# An antibody Fv against a Fibrobacter DUF3791 protein

The target is a DUF3791 domain-containing protein from an unclassified Fibrobacter.

Target sequence: MCTAKELEFSVFVIHKLASAWGKTPAEVYAVLNDTKILDDYLIPCYDTLHTMGSEAVTAELTDFARERGVAV

Starting Fv, with heavy (HC) and light (LC) chains each numbered sequentially: VH: QVQLVQSGAELKKPGASVKLSCKASGYTFTDYRISWVKQATGQGLEWIGEIRPESGKTYYNEKFKGRATLTADKSTSTAYMELRSLRSEDSAVYFCARSGIGTGFDIWGTGTTVTVSS VL: DIQMTQSPSSLSASVGDRVTITCKASDHVYGSLAWYQQKPGQAPRLLISGASKLQTGVPSRFSGSGTGKDYTLTISSLQPEDFATYYCQQYLLFPLTFGGGTKVEIK

Predicted structure:
Amino acid sequence: MCTAKELEFSVFVIHKLASAWGKTPAEVYAVLNDTKILDDYLIPCYDTLHTMGSEAVTAELTDFARERGVAV
Amino acid sequence: QVQLVQSGAELKKPGASVKLSCKASGYTFTDYRISWVKQATGQGLEWIGEIRPESGKTYYNEKFKGRATLTADKSTSTAYMELRSLRSEDSAVYFCARSGIGTGFDIWGTGTTVTVSS
Amino acid sequence: DIQMTQSPSSLSASVGDRVTITCKASDHVYGSLAWYQQKPGQAPRLLISGASKLQTGVPSRFSGSGTGKDYTLTISSLQPEDFATYYCQQYLLFPLTFGGGTKVEIK
């Protein structure tokens, strides 16, 4: 279960990644959920991640996805 | 016009190495990924790996890791694949293909036939 | 690894027929799926990206559909130039993988 702020931040990030990955937001959510990035990184590290610029967060999550085998 | 032009056919003996080239033209080479794909005679398609020319980052199919090396030369807009310790099972046509972000392979090279025989 | 299973492996059809080829992924690919056409002695040609997005220059008789694990390529009215082998491919997870192909032959 996540807070309202964590949810709002996650939605914002998912849309940024959608643009960067050439996917729909729904597809990005499904990828982040199935690879456990949402639960293992994005939500738990909210306090740190939300203070970063959007380009930096996008790059970090893209790198994490690549390490988990996502072809992005 | 956008195209990928591949090097000519290769005849090799088992145990040798081969280095194939894939020259890109008509687009910004560093904006797209290059994959290499194997097709043995009468067989399907098998992905070997991908290189991202901007960074030089590579990703390999585990079946080829340790034998295949992908490189790119930004100054000549050319991608390379070296395959070492050749076996008869490596006899195939090898394609290079580009892809953008979130897409399939929209441009394919002409293919290079590699024949490995004693 | 995500395995891609195509069916049928081959089919015979006449000009004007509606042809349907299916591709089943062993895990969800979330629309990161492409379809290719290959004629003998040629490189594959991209027909569809993103499961349903028709590539520029590809005739509108080709269409793609599907979600999750189950995807379909349809040729609404087969033409003489459509006799070829068709491959699906997932590009969600490394390693990228292709289906085994479907050979469409003249009846």

None of these binders has been made or tested, and all structures and binding effects are predictions.

## The light-chain loops

Computed against the starting design, our first parent, LC Y91P+L92Y+L93F is strongly negative for binding. In the parent's CDR-L3, Y91 grazes target A71, L92 forms a backbone hydrogen bond with it, and L93 rests against target V70. The variant cannot be placed reliably. Proline may distort this backbone pairing, though the mutations are not tested separately.

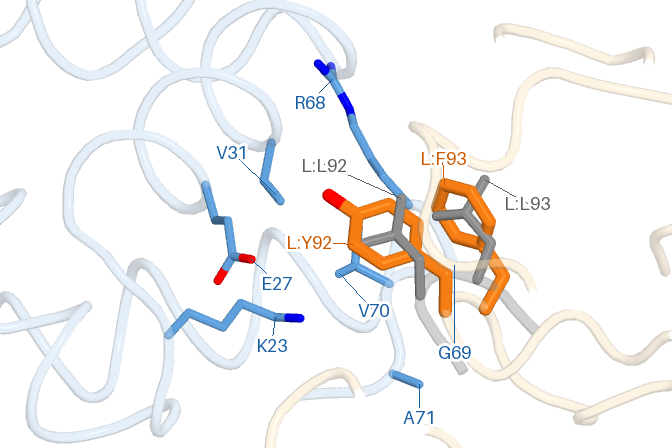
LC L92Y and L93F near target V31, V70 and A71, with old side chains in gray, new ones in orange and target residues in blue. Here and below, any dashes link polar atoms that lie close in one sampled model; the text follows the consensus of the predictions, so the two can differ.

With LC Y30T+F94Q, the Fv is predicted to bind much more loosely. Y30 in CDR-L1 lies against target A30 and D34 and hydrogen-bonds to D34, while F94 covers target A71 and pairs its backbone with G69. Replacing both rings with smaller polar groups probably costs too much contact, and no clear binding mode emerges.

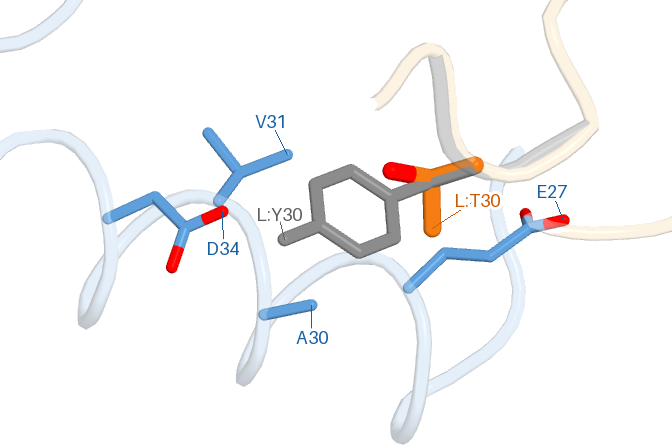
LC Y30T, overlaid on the parent's pose, beside target A30 and D34.

HC R33Y+LC L92I+LC F94E gives a compromised predicted affinity. R33, in CDR-H1, contacts target V72 and hydrogen-bonds to its backbone, but also sits near the like-charged target R66. The two LC positions pair with the backbone of target A71 and G69. The variant's placement is too uncertain to assign blame.

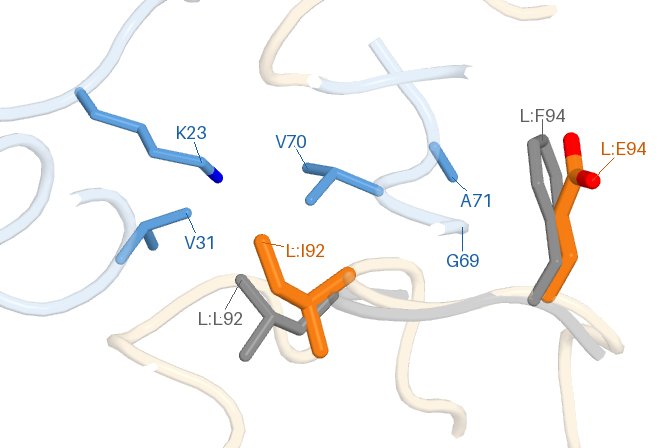
LC L92I and F94E near target G69, V70 and A71.

## CDR-L1 and CDR-H3

HC G102M+LC Y30N+LC G31H is predicted to be about neutral for binding. Both glycines make only glancing contact in the parent. Now M102, in CDR-H3, reaches target K23 and V72, H31 hydrogen-bonds to target E27, and HC R33 gains a bond to the target A71 backbone. N30 gives up the tyrosine's contacts for a backbone bond to target K23. Gains and losses may cancel, and the parent stays.

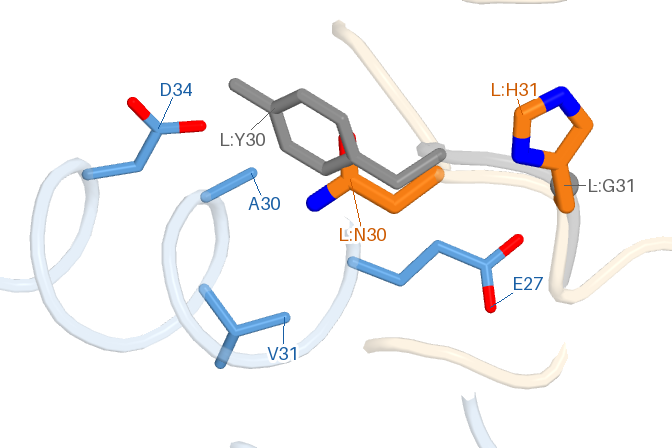
LC Y30N and G31H facing target E27, A30 and D34.

The predicted outcome of LC Y30F is a large loss of binding, with no dependable model of the complex. Phenylalanine keeps the ring and drops only the hydroxyl, which suggests that the hydrogen bond to target D34 is an important anchor.

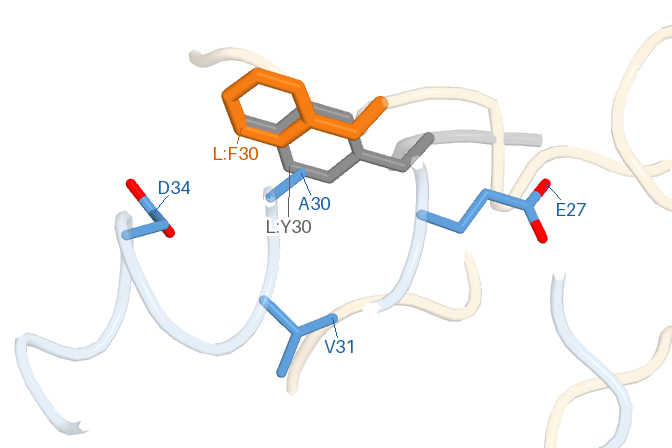
LC Y30F beside target A30, V31 and D34.

For HC G102R, the computation gives much weaker binding. The glycine skims target W21 and G22, and the arginine variant finds no settled position. Methionine was tolerated here alongside other mutations, so positive charge near target K23 is a likelier problem than size alone.

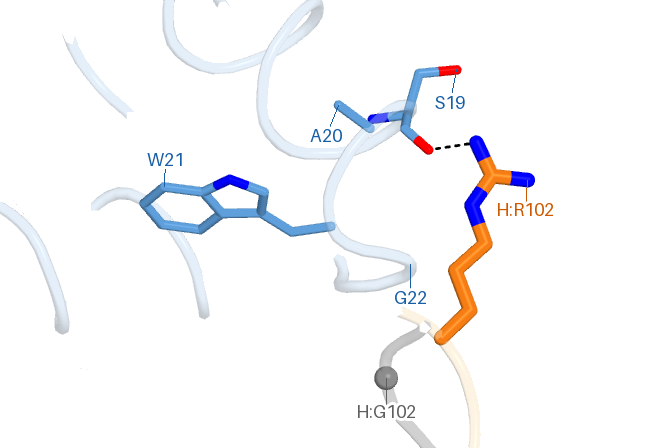
HC G102R near target A20, W21 and G22.

Computed against the parent, LC Y30L+F94L is strongly negative for binding, and its docking is unresolved. Leucine keeps both sites hydrophobic, but it cannot hydrogen-bond to target D34 through its side chain or offer a flat ring to target A71.

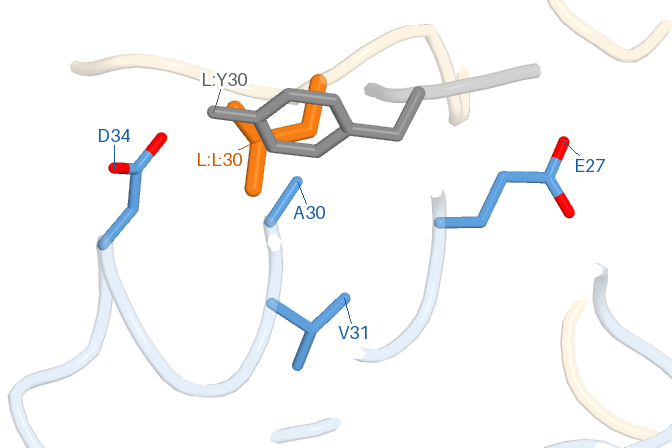
LC Y30L next to target A30 and D34.

With HC I101T+LC G31L+LC L92I, the Fv is expected to bind far more loosely. The mutations shrink the side chain touching target W21, put a hydrophobic group near target E27, and add a β-branch where the backbone pairs with target A71. Without a trustworthy pose, the cause remains open.

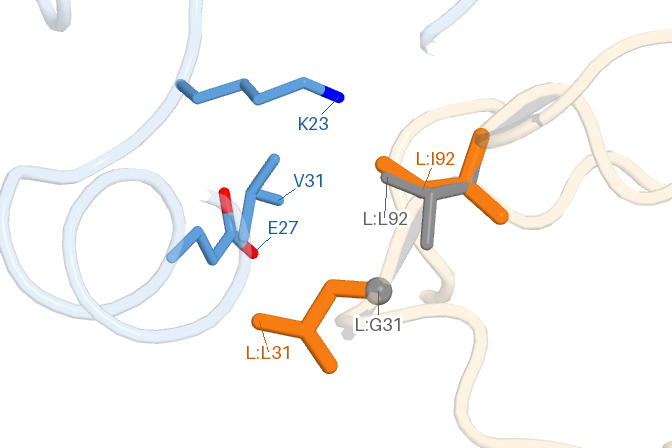
LC L92I and G31L, overlaid on the parent's pose, near target K23, E27 and V31.

## Around the target's C-terminal end

HC R33K gives a greatly improved predicted affinity. Lysine loses the arginine's hold on target V72 and only brushes A71, but it is no longer close to target R66. Salt bridges appear from HC E50 to target R66 and from HC K57 to target D63, and LC F94 now leans on R66 too. Relieving the repulsion plausibly lets these contacts form. This variant becomes the parent.

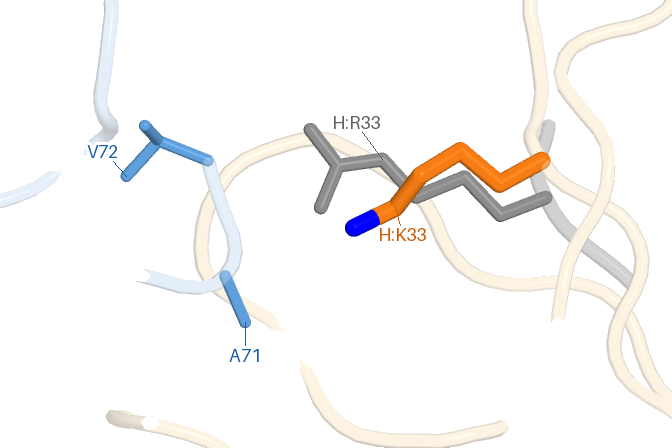
HC R33K beside target A71 and V72.

HC I101T+LC L93T+LC F94Y is predicted to be detrimental. T101 still touches target W21, T93 shifts from target V70 to G69, and Y94 keeps its backbone bond to G69 but leaves R66. HC Y59 meets target R66 instead, and both new salt bridges vanish, which may explain the decline.

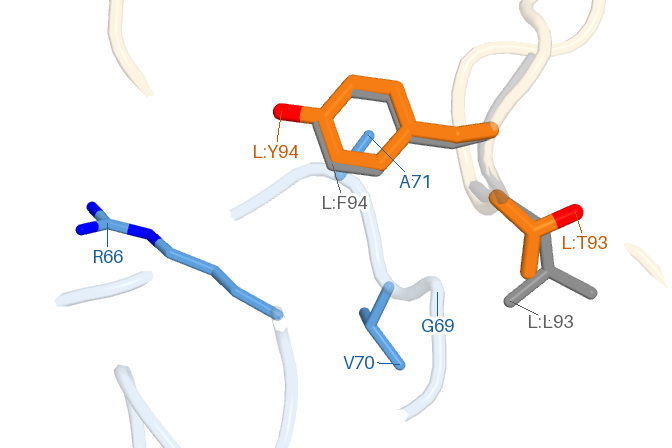
LC F94Y and L93T along target R66, G69, V70 and A71.

The computed outcome of HC K33F is a loss of binding. Phenylalanine makes no consistent contact with the target, and both salt bridges go, along with the contact between LC F94 and target R66. Simply removing the charge at HC 33 does not seem to be enough.

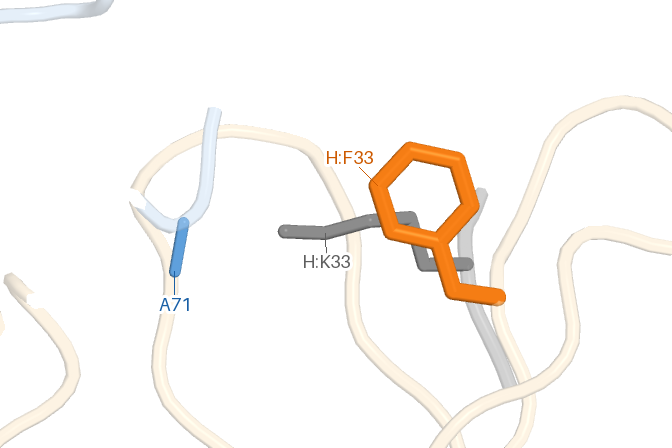
HC K33F near target A71.

LC Y30M+F94Y yields much weaker predicted binding and no reliable arrangement of the complex. Methionine cannot supply the hydroxyl that bonds to target D34, echoing Y30F, though the added hydroxyl at LC 94, near target R66, may contribute.

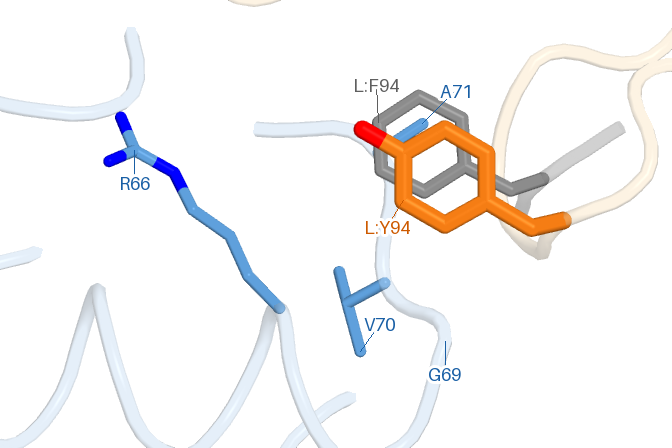
LC F94Y beside target R66, G69 and A71.

Computed against the parent, HC G102F+LC F94Y is roughly flat for binding. F102 spreads across target W21, K23 and V70 through V72, while HC I101 moves from W21 to V72. HC K33 and LC Y30 gain backbone-mediated bonds. However, Y94 again leaves target R66 and both salt bridges disappear, perhaps offsetting the added contact. The parent is kept.

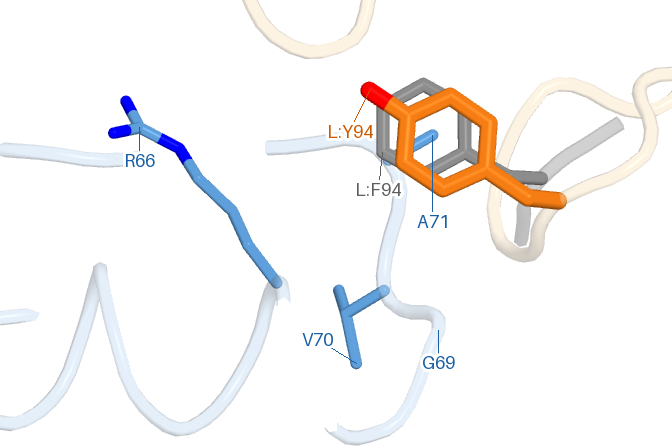
LC F94Y with target R66, G69, V70 and A71.

## The heavy-chain loops and CDR-L3

With HC I101N+LC L92I, the Fv is predicted to bind more tightly. N101 trades hydrophobic contact with target W21 for a hydrogen bond to the A20 backbone, and neighbouring HC G102 pairs its backbone with W21. I92 keeps its bond to target A71 and, like LC Y30, now touches target V31. Either mutation could drive the gain, and both enter the parent.

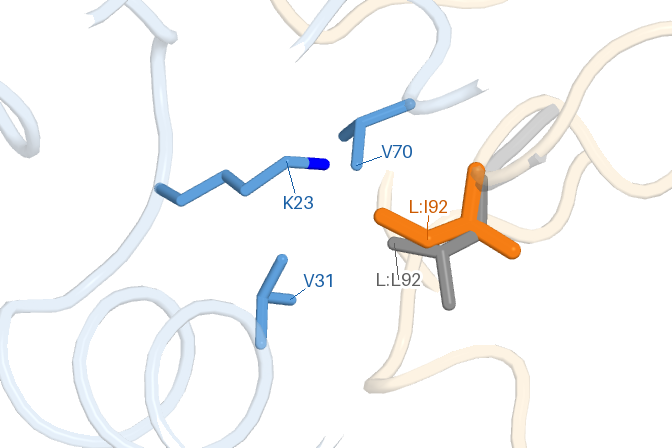
LC L92I among target K23, V31 and V70.

HC K33W leaves the predicted affinity severely compromised. Tryptophan reaches target V72, as does HC N101, but N101 loses its bond to target A20 and both salt bridges break. As with phenylalanine, a bulky ring here appears to push the interface out of register.

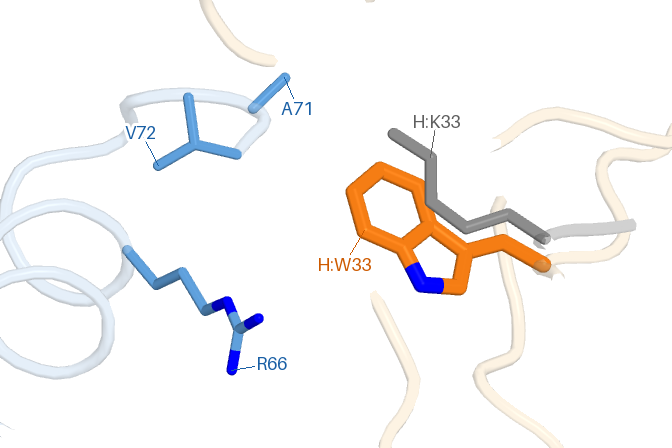
HC K33W near target R66, A71 and V72.

HC R52E+HC T58D+LC L93F is predicted to be beneficial. In CDR-H2, R52 bonded to the target V72 backbone but sat beside the positive R66. E52 forms a salt bridge with R66 instead, and HC K33 takes over the V72 bond, coming nearer R66 as it does. D58, like the threonine, only skirts R66, while F93 extends the contact with target V70 to T35. The credit cannot be divided, and all three carry forward.

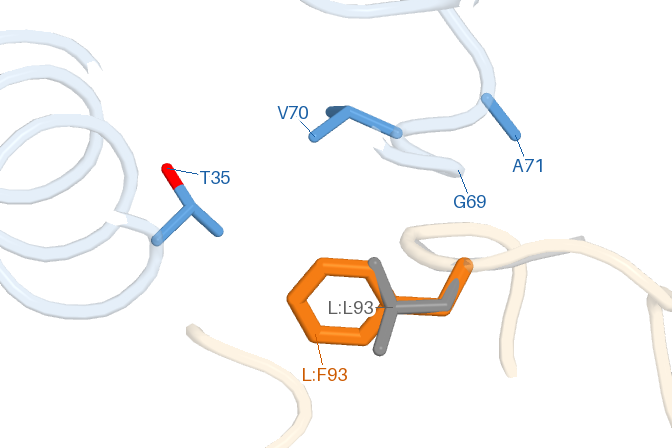
LC L93F near target T35 and V70.

The computed outcome of HC E52I is no real change in binding. Isoleucine loses the salt bridge and hardly meets target R66, so that bridge seems dispensable, perhaps because HC E50 already supplies one. If position 52 helped in the previous variant, removing arginine may have been what mattered. The parent retains E52.

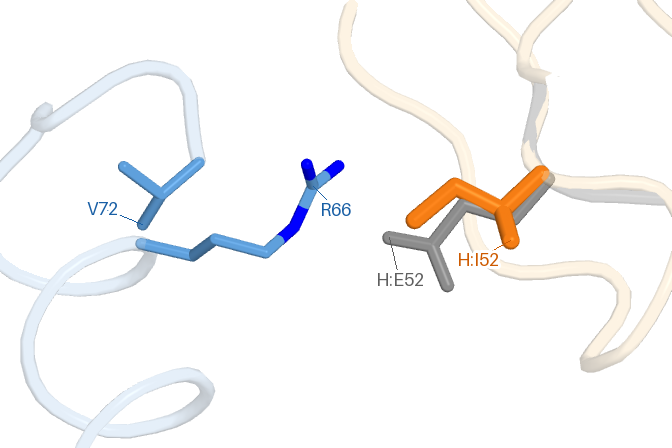
HC E52I beside target R66 and V72.

For HC G102N+LC F93L, the computation gives weaker binding. N102 hydrogen-bonds to target K23 and the G22 backbone, but glycine's backbone pairing with W21 is gone and HC N101 no longer nestles against target A20. L93 keeps target V70 but falls short of T35. Either mutation could be responsible, and neither is kept.

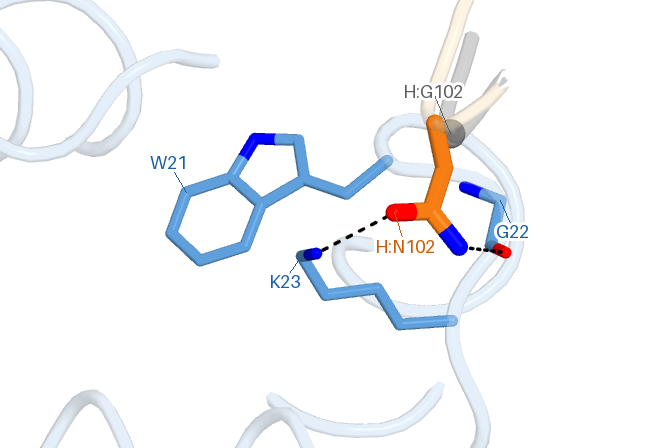
HC G102N near target W21, G22 and K23.

## What this target wants

The best design carries HC R33K+R52E+T58D+I101N and LC L92I+L93F. It has a confidently modelled interface and is predicted to bind far better than the start.

Final sequence: VH: QVQLVQSGAELKKPGASVKLSCKASGYTFTDYKISWVKQATGQGLEWIGEIEPESGKDYYNEKFKGRATLTADKSTSTAYMELRSLRSEDSAVYFCARSGNGTGFDIWGTGTTVTVSS VL: DIQMTQSPSSLSASVGDRVTITCKASDHVYGSLAWYQQKPGQAPRLLISGASKLQTGVPSRFSGSGTGKDYTLTISSLQPEDFATYYCQQYIFFPLTFGGGTKVEIK

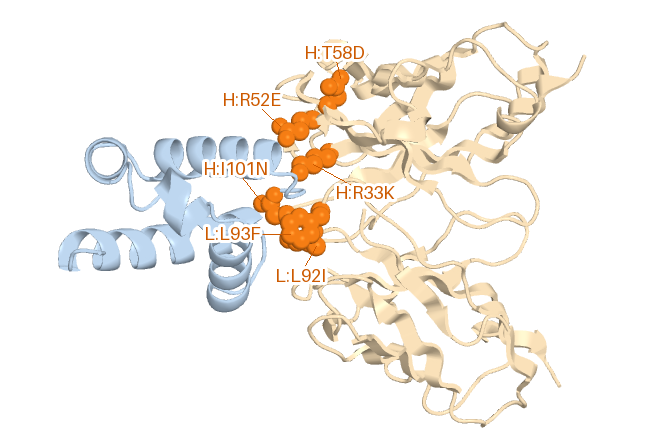
The final complex, with the target in pale blue, the binder in pale orange and side chains that differ from the start as orange spheres.

On the light chain, the predictions favor tyrosine at 30, bonded to target D34, with S32 bonding to target K23. They favor hydrophobic I92, F93 and F94 against target V31, T35 and G69 through A71, with the backbone bonds from 92 and 94 intact.

On the heavy chain, they favor lysine at 33, which accompanies the salt bridges from E50 to target R66 and from K57 to target D63. Position 52 does about as well with isoleucine as with glutamate. In CDR-H3, N101 and G102 suit the exposed backbone of target A20 and W21, although larger hydrophobic residues at 102 were tolerated alongside other mutations.

The predictions argue against arginine or the aromatics F and W at HC 33, arginine at HC 102, and removing the hydroxyl from LC Y30. No variant that replaced LC F94 came out ahead, though that position was never changed alone.